Student: A tryptophan sits on one of the helices at this site on our target, an Fe-S metabolism associated domain-containing protein from the Bacteroidota/Chlorobiota group.

The target's sequence is MTSPADTLDSRQRAIAEEFAFLTDWMLRYEHLIEHAKTMPPLAPEARTDDRLVRGCQSKVWLHTWQEDASGETRFRVEADSEAQIVRGLASLLVRALDGLPPDVVSDADLWFLKETGLAEHLSPNRANGLDAMVRQIREAAA

The starting minibinder is RRDIVLHPESDEPLIQMVELLDVLLEVANEPDVLVRAVIGGRRVEVEHAPEGRITLRVDGRVVREVPAERLPTSDRRSAGFFEVMRPLKAVLQ

Here is the predicted structure of the unmutated complex.
Amino acid sequence: MTSPADTLDSRQRAIAEEFAFLTDWMLRYEHLIEHAKTMPPLAPEARTDDRLVRGCQSKVWLHTWQEDASGETRFRVEADSEAQIVRGLASLLVRALDGLPPDVVSDADLWFLKETGLAEHLSPNRANGLDAMVRQIREAAA
Amino acid sequence: RRDIVLHPESDEPLIQMVELLDVLLEVANEPDVLVRAVIGGRRVEVEHAPEGRITLRVDGRVVREVPAERLPTSDRRSAGFFEVMRPLKAVLQ
């Protein structure tokens, strides 16, 4: 059960605060890659084609489900990717959204993406991959 | 040795550097790689030597080098690429 203080807004604030001290875009990317290491890899048997994010040039797997515990429905998400920057972006999305109510996830305003400065310096391929991941997560939570 | 020529999609030098970093991170675990691109009108080369040394060259001149003994494991090769890329923005200006 998520504590009352553990909200989408509080999670995004914590993420943005980690990037606030990183004034250079390269430092932000370095932090992003390190953050990816906090997300465990998917087992090879879990990396199935139906979990691949469509329209992403690099392979990104999203495994989503909803679970009920004590009368509360929680959205769950796990991810993996062969590309380190995309894996880092996925790790931030998982951190922001995993375990929250599905209606919160489906309606989520992911303001941290602008606040971290990451969205402004993504290559076109990575920006498209991020958009595709967000869209697919929202759909799964709907 | 794997030779990669990156043709950046963006016309903005900062985004071109991000595109280069993206390629470097994709090949971070491959030994003996050379990645070349024109970024901000300059010839940029990043070499990952078989012994682990990583070198950044701009217009043929070595700008930064991380020797092999400072790259502990394959999990930290990304750090070496970030380290050699660090001065690139200033050199391009």

How do they meet?

Tutor: The structures are models, so every effect on binding is predicted, not measured. The binder's first helix lies against that tryptophan, Trp25, and target Tyr29, His121 and Arg126. Its second helix covers target Met26, Glu30 and Ile33. Every mutation is in the binder, and each variant is compared with the running best, initially the starting design.

Student: What does Val18→Phe/Phe82→Asn do?

Tutor: Val18, in the first helix, touches target Trp25, Tyr29 and His121; Phe82, in the second, touches target Met26, Tyr29, Glu30 and Ile33. The pair is computed to be strongly unfavorable, with no reliable placement of the binder. Crowding at 18 or lost hydrophobic surface at 82 could be responsible.

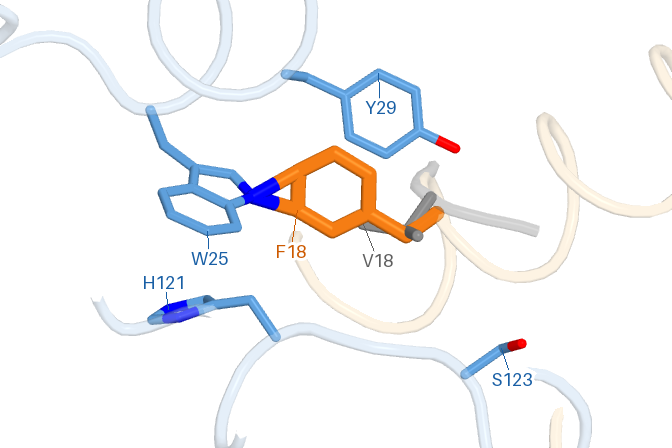
Val18→Phe, with the old side chain gray, the new one orange, and target Trp25, Tyr29, His121 and Ser123 blue. The close-ups each come from a single predicted structure, whose polar contacts are dashed; the discussion ignores those that don't recur across predictions.

Student: And Met17→Phe/Phe82→Tyr?

Tutor: Met17, in the first helix, rests on target Trp25, and Phe82 occupies the patch just described. By the model, this variant is far less likely to bind. No trustworthy complex emerges; both side chains grow, so either might fit poorly.

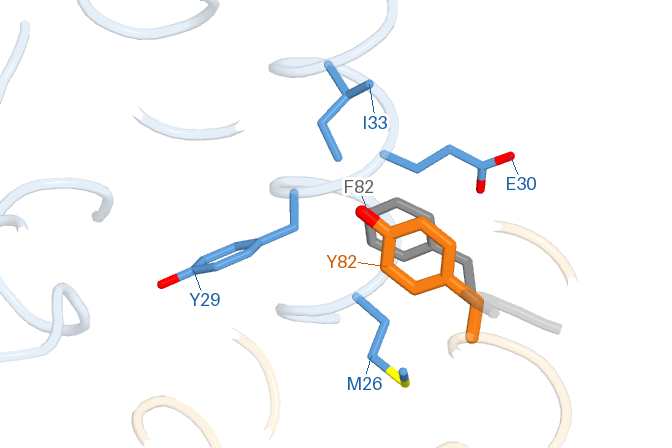
Phe82→Tyr beside target Met26, Tyr29, Glu30 and Ile33.

Student: What about Leu21→Phe/Arg86→Glu?

Tutor: Leu21, in the first helix, contacts target Tyr29, while Arg86, in the second, forms a salt bridge with target Glu30. The combination is computed to be unfavorable. Phe21 reaches target Trp25 as well as Tyr29, but Glu86 loses the bridge and sits near target Asp24. That like-charge pairing may outweigh the gains, which include a bridge from binder Lys89 to the same aspartate.

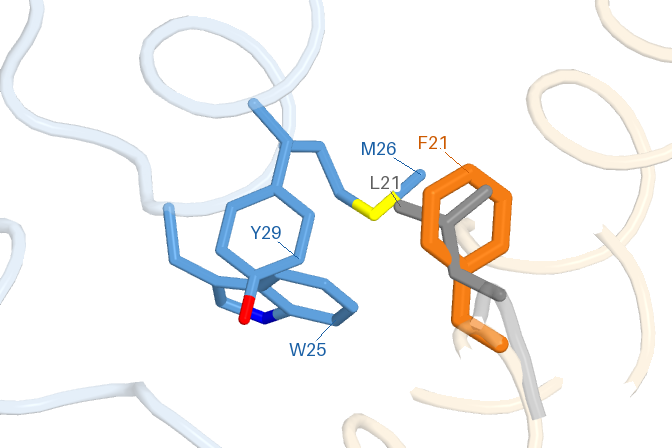
Leu21→Phe with target Trp25, Met26 and Tyr29.

Student: How does Glu9→Leu/Phe82→Tyr fare?

Tutor: Glu9, in a loop, grazes target Pro124; Phe82 lies on its patch around target Tyr29. The model makes binding less likely. Leu9 settles against the proline, and Tyr82 hydrogen-bonds to the backbone of target Tyr29 but loses Met26 and Ile33. Binder Arg86 also loses its bridge. Accommodating the hydroxyl may pull the ring from its hydrophobic seat, though neither Tyr82 variant isolates that mutation.

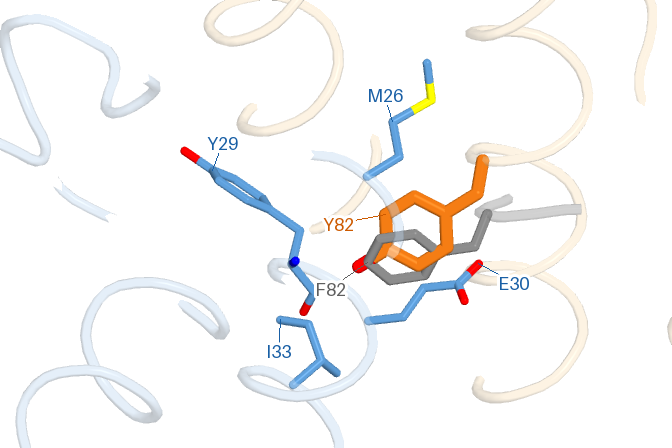
Phe82→Tyr amid target Met26, Tyr29, Glu30 and Ile33.

Student: What happens with Leu21→Trp/Lys89→Arg?

Tutor: Leu21 leans on target Tyr29, and Lys89, in the second helix, only brushes target Trp25. This is computed to be highly unfavorable, leaving the binder's position uncertain. Arginine preserves the charge, so tryptophan's bulk is the likelier, though unproven, cause.

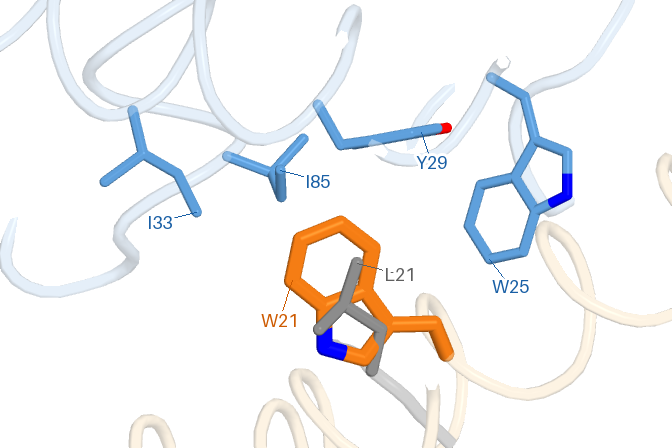
Leu21→Trp near target Trp25, Tyr29, Ile33 and Ile85.

Student: And Leu14→Ile alone?

Tutor: Leu14, in the first helix, makes glancing contact with target Trp25 and His121. The mutation is computed to be favorable and enters the running best. Ile14 packs against both residues, and binder Glu9 now meets target Pro124. Branching nearer the backbone probably puts the same hydrophobic volume where it fits more closely.

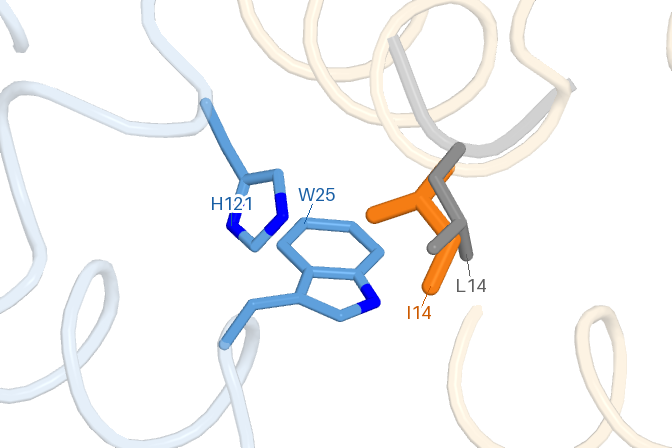
Leu14→Ile beside target Trp25 and His121.

Student: What does Glu51→Asp change?

Tutor: Glu51 is a loop residue without lasting target contact. Predicted binding is about the same, so the running best stands. Asp51 has no steady partner either, which probably explains the result. Elsewhere, binder Arg86 and Lys89 gain bridges to target Asp24, while binder Ser78 loses a hydrogen bond to target Gln84.

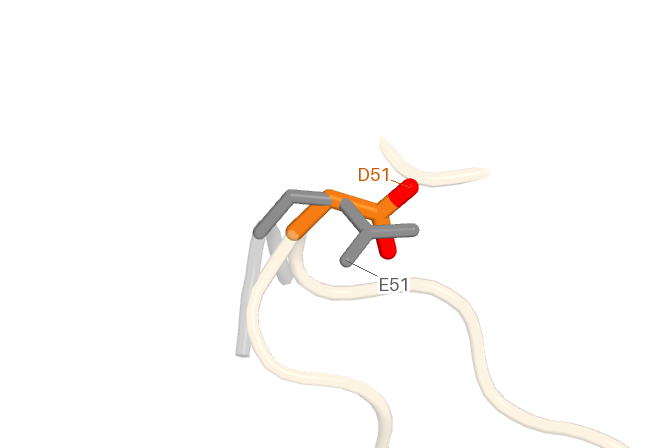
Glu51→Asp, with no target residue near enough to draw.

Student: How about Glu9→Leu/Asp22→Leu?

Tutor: Glu9 now rests on target Pro124, and Asp22, in the first helix, forms a salt bridge with target Arg126. Binding becomes much less likely by the model, which finds no dependable arrangement. Leucine cannot pair with arginine's charge, and an earlier Leu9 variant still docks, so suspicion falls mainly on losing Asp22.

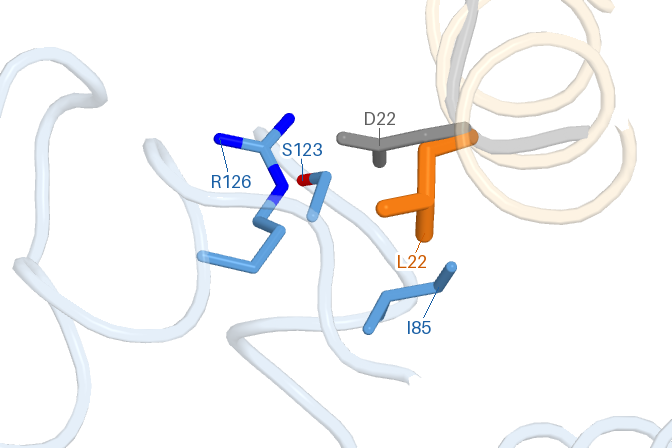
Asp22→Leu laid onto the earlier design's pose, with target Ile85, Ser123 and Arg126.

Student: What comes of Glu26→Asn/Arg76→Gln?

Tutor: Glu26, in the first helix, bridges to target Arg126 in the starting design, but in the running best neither it nor the second helix's Arg76 holds a steady contact. The pair is computed to be strongly favorable, and both mutations carry forward. Asn26 hydrogen-bonds to the backbone of target Gln84, as binder Leu25 loses its own bond to that residue. Binder Glu9 gains a bond to the backbone of target Asn125, and binder Ile15 reaches target Ser123. The short amide plausibly suits the backbone nearby, although Gln76, still without a partner, could contribute indirectly.

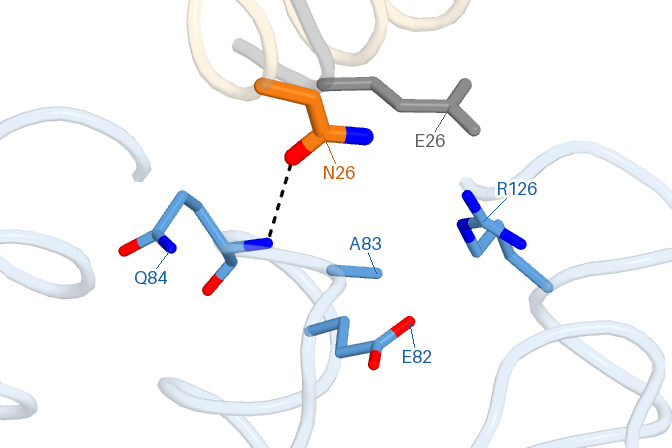
Glu26→Asn with target Glu82, Ala83, Gln84 and Arg126.

Student: And Ile14→Tyr?

Tutor: Ile14 sits against target Trp25 and His121. By the model, the variant is far less likely to bind. Tyr14 merely skims the tryptophan and loses the histidine, suggesting that a long, flat ring cannot use the space isoleucine fills.

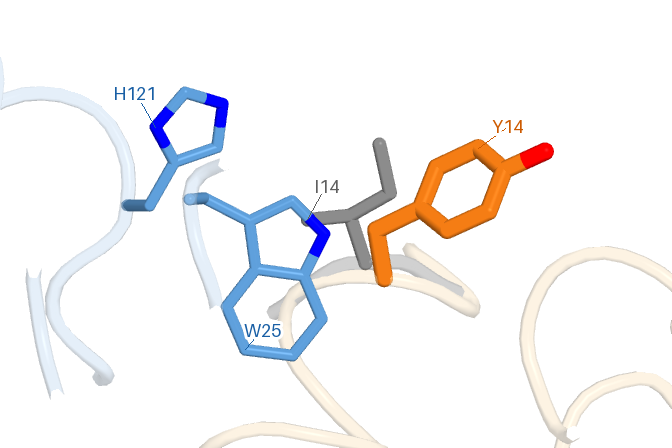
Ile14→Tyr next to target Trp25 and His121.

Student: What about Val18→Ser?

Tutor: In the running best, Val18 touches target Trp25 and Tyr29. Serine is computed to be unfavorable. It keeps the tryptophan and hydrogen-bonds to the backbone of target His121, but loses the tyrosine, while binder Glu9 lets go of target Asn125. The new polar bond apparently cannot repay the lost packing.

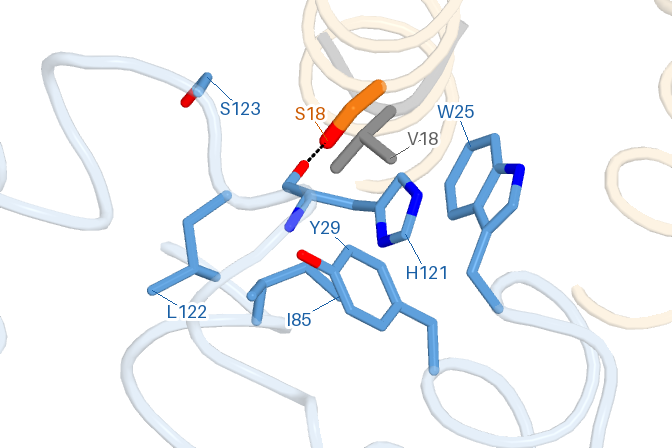
Val18→Ser among target Trp25, Tyr29, Ile85 and His121.

Student: How does Asn26→His compare?

Tutor: Asn26 bonds to the backbone of target Gln84. The model rates this variant less likely to bind. His26 loses that bond and only grazes target Glu82. Histidine can form hydrogen bonds too, so asparagine's reach and geometry probably matter.

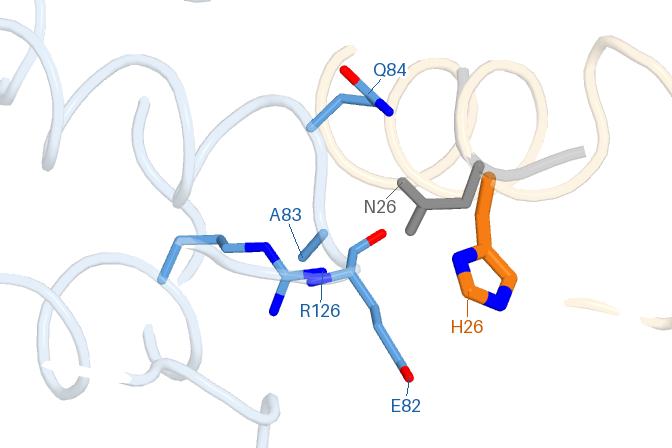
Asn26→His near target Glu82, Ala83, Gln84 and Arg126.

Student: What does Glu9→Gln do?

Tutor: Glu9 touches target Asn125 and bonds to its backbone. The computed effect is neutral, so Glu9 stays. Gln9 keeps those contacts, adds another hydrogen bond to that asparagine and lies against target Pro124. The charge here seems dispensable.

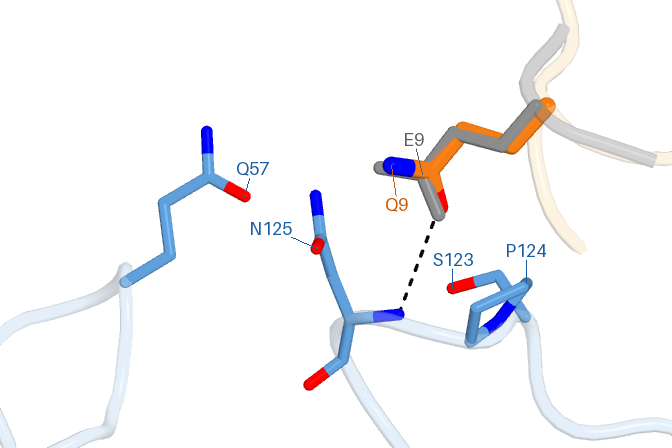
Glu9→Gln with target Gln57, Ser123, Pro124 and Asn125.

Student: And Glu19→Ala?

Tutor: Glu19, in the first helix, lies against target Ser123. Predicted binding hardly moves, and the running best is unchanged. Alanine gives up that contact, while binder Asn26 picks up target Ala83. The glutamate's contact is probably peripheral.

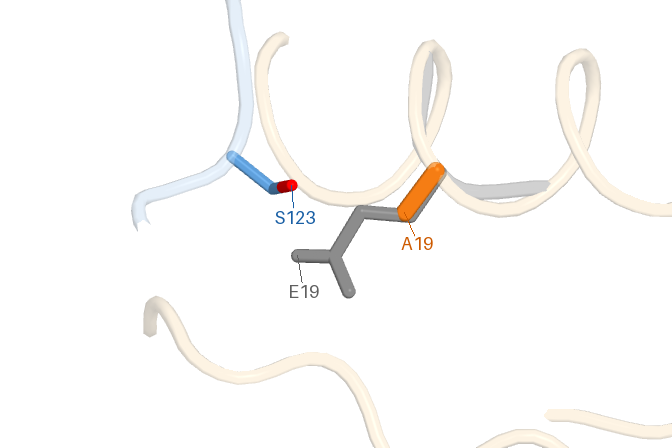
Glu19→Ala beside target Ser123.

Student: What happens with Ile14→Pro/Leu21→Gln?

Tutor: Ile14 contacts target Trp25 and His121, while Leu21 now only brushes target Trp25 and Tyr29. The pair is computed to be very unfavorable, yielding no credible complex. Proline lacks the backbone hydrogen used in helical bonding, and glutamine brings a polar group to an aromatic surface; either could be costly.

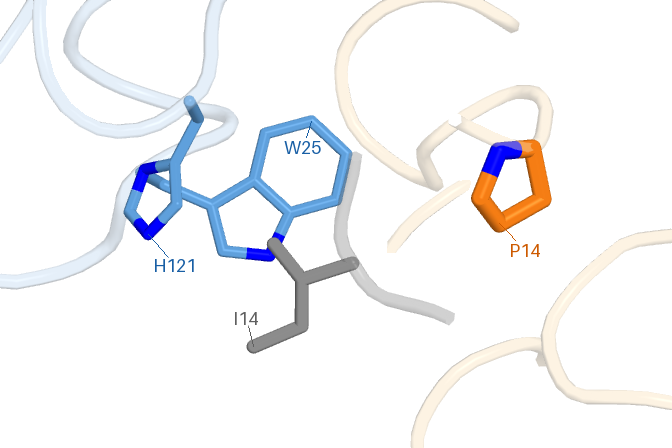
Ile14→Pro laid onto the earlier design's pose, with target Trp25 and His121.

Student: How about Ser78→Ile/Phe81→Val?

Tutor: Both lie in the second helix, and neither contacts the target consistently in the running best. This variant is more likely to bind, by the model, and becomes the running best. Ile78 lightly touches target Ile33, Val81 has no steady partner, and binder Leu21 settles back onto target Tyr29. The helices may sit together differently, but these modest contacts do not fully explain the gain or single out either mutation.

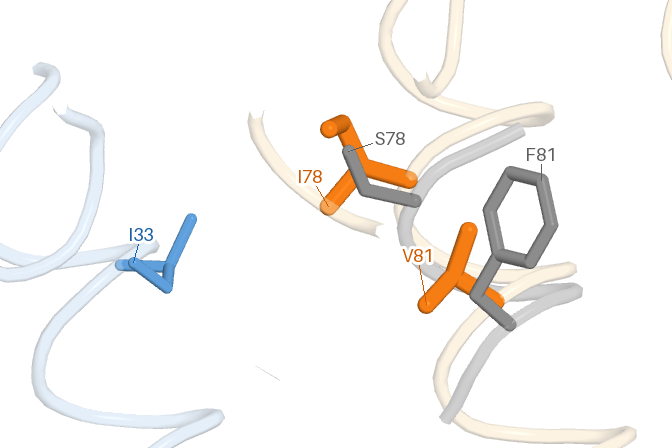
Ser78→Ile/Phe81→Val with target Ile33.

Student: Which design ranks highest overall?

Tutor: The one carrying Leu14→Ile/Glu26→Asn/Arg76→Gln/Ser78→Ile/Phe81→Val. By the model, it is far more likely to bind than the start, and its interface is confidently predicted.

Its sequence is RRDIVLHPESDEPIIQMVELLDVLLNVANEPDVLVRAVIGGRRVEVEHAPEGRITLRVDGRVVREVPAERLPTSDQRIAGVFEVMRPLKAVLQ

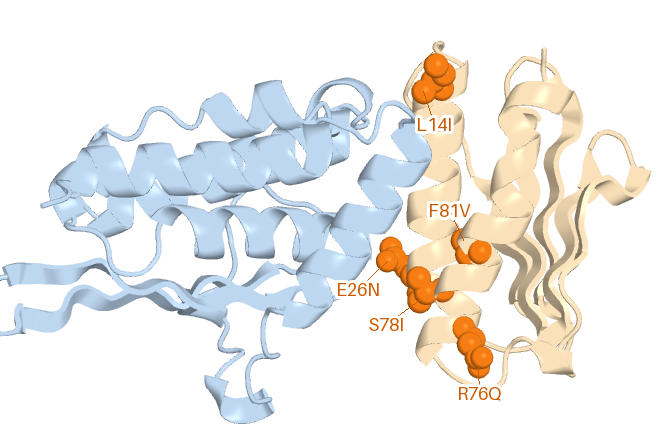
The whole final complex, with the target pale blue, the binder pale orange and side chains that differ from the start as orange spheres.

Student: So what does this target want from a binder?

Tutor: The predictions favor aliphatic side chains along the first helix: Ile14, Met17, Val18 and Leu21 against the surface formed by target Trp25, Tyr29 and His121, with Leu25 on target Ile33. On the second helix, they favor keeping Phe82 across target Met26, Tyr29, Glu30 and Ile33, with binder Met85 also covering the target methionine.

Around that core, they favor matched polar partners: acidic Asp22 for target Arg126, Asp75 for target Lys37, basic Arg86 for target Glu30, and the short amide of Asn26 for the backbone of target Gln84. Either glutamate or glutamine at binder position 9 serves target Asn125.

In the binder, they disfavor tyrosine at 14, serine at 18 and histidine at 26. Less certainly, because the mutations come in pairs, they argue against aromatic rings at 17, 18 or 21, proline at 14, glutamine at 21, replacing Phe82, and removing or reversing the charges at 22 and 86.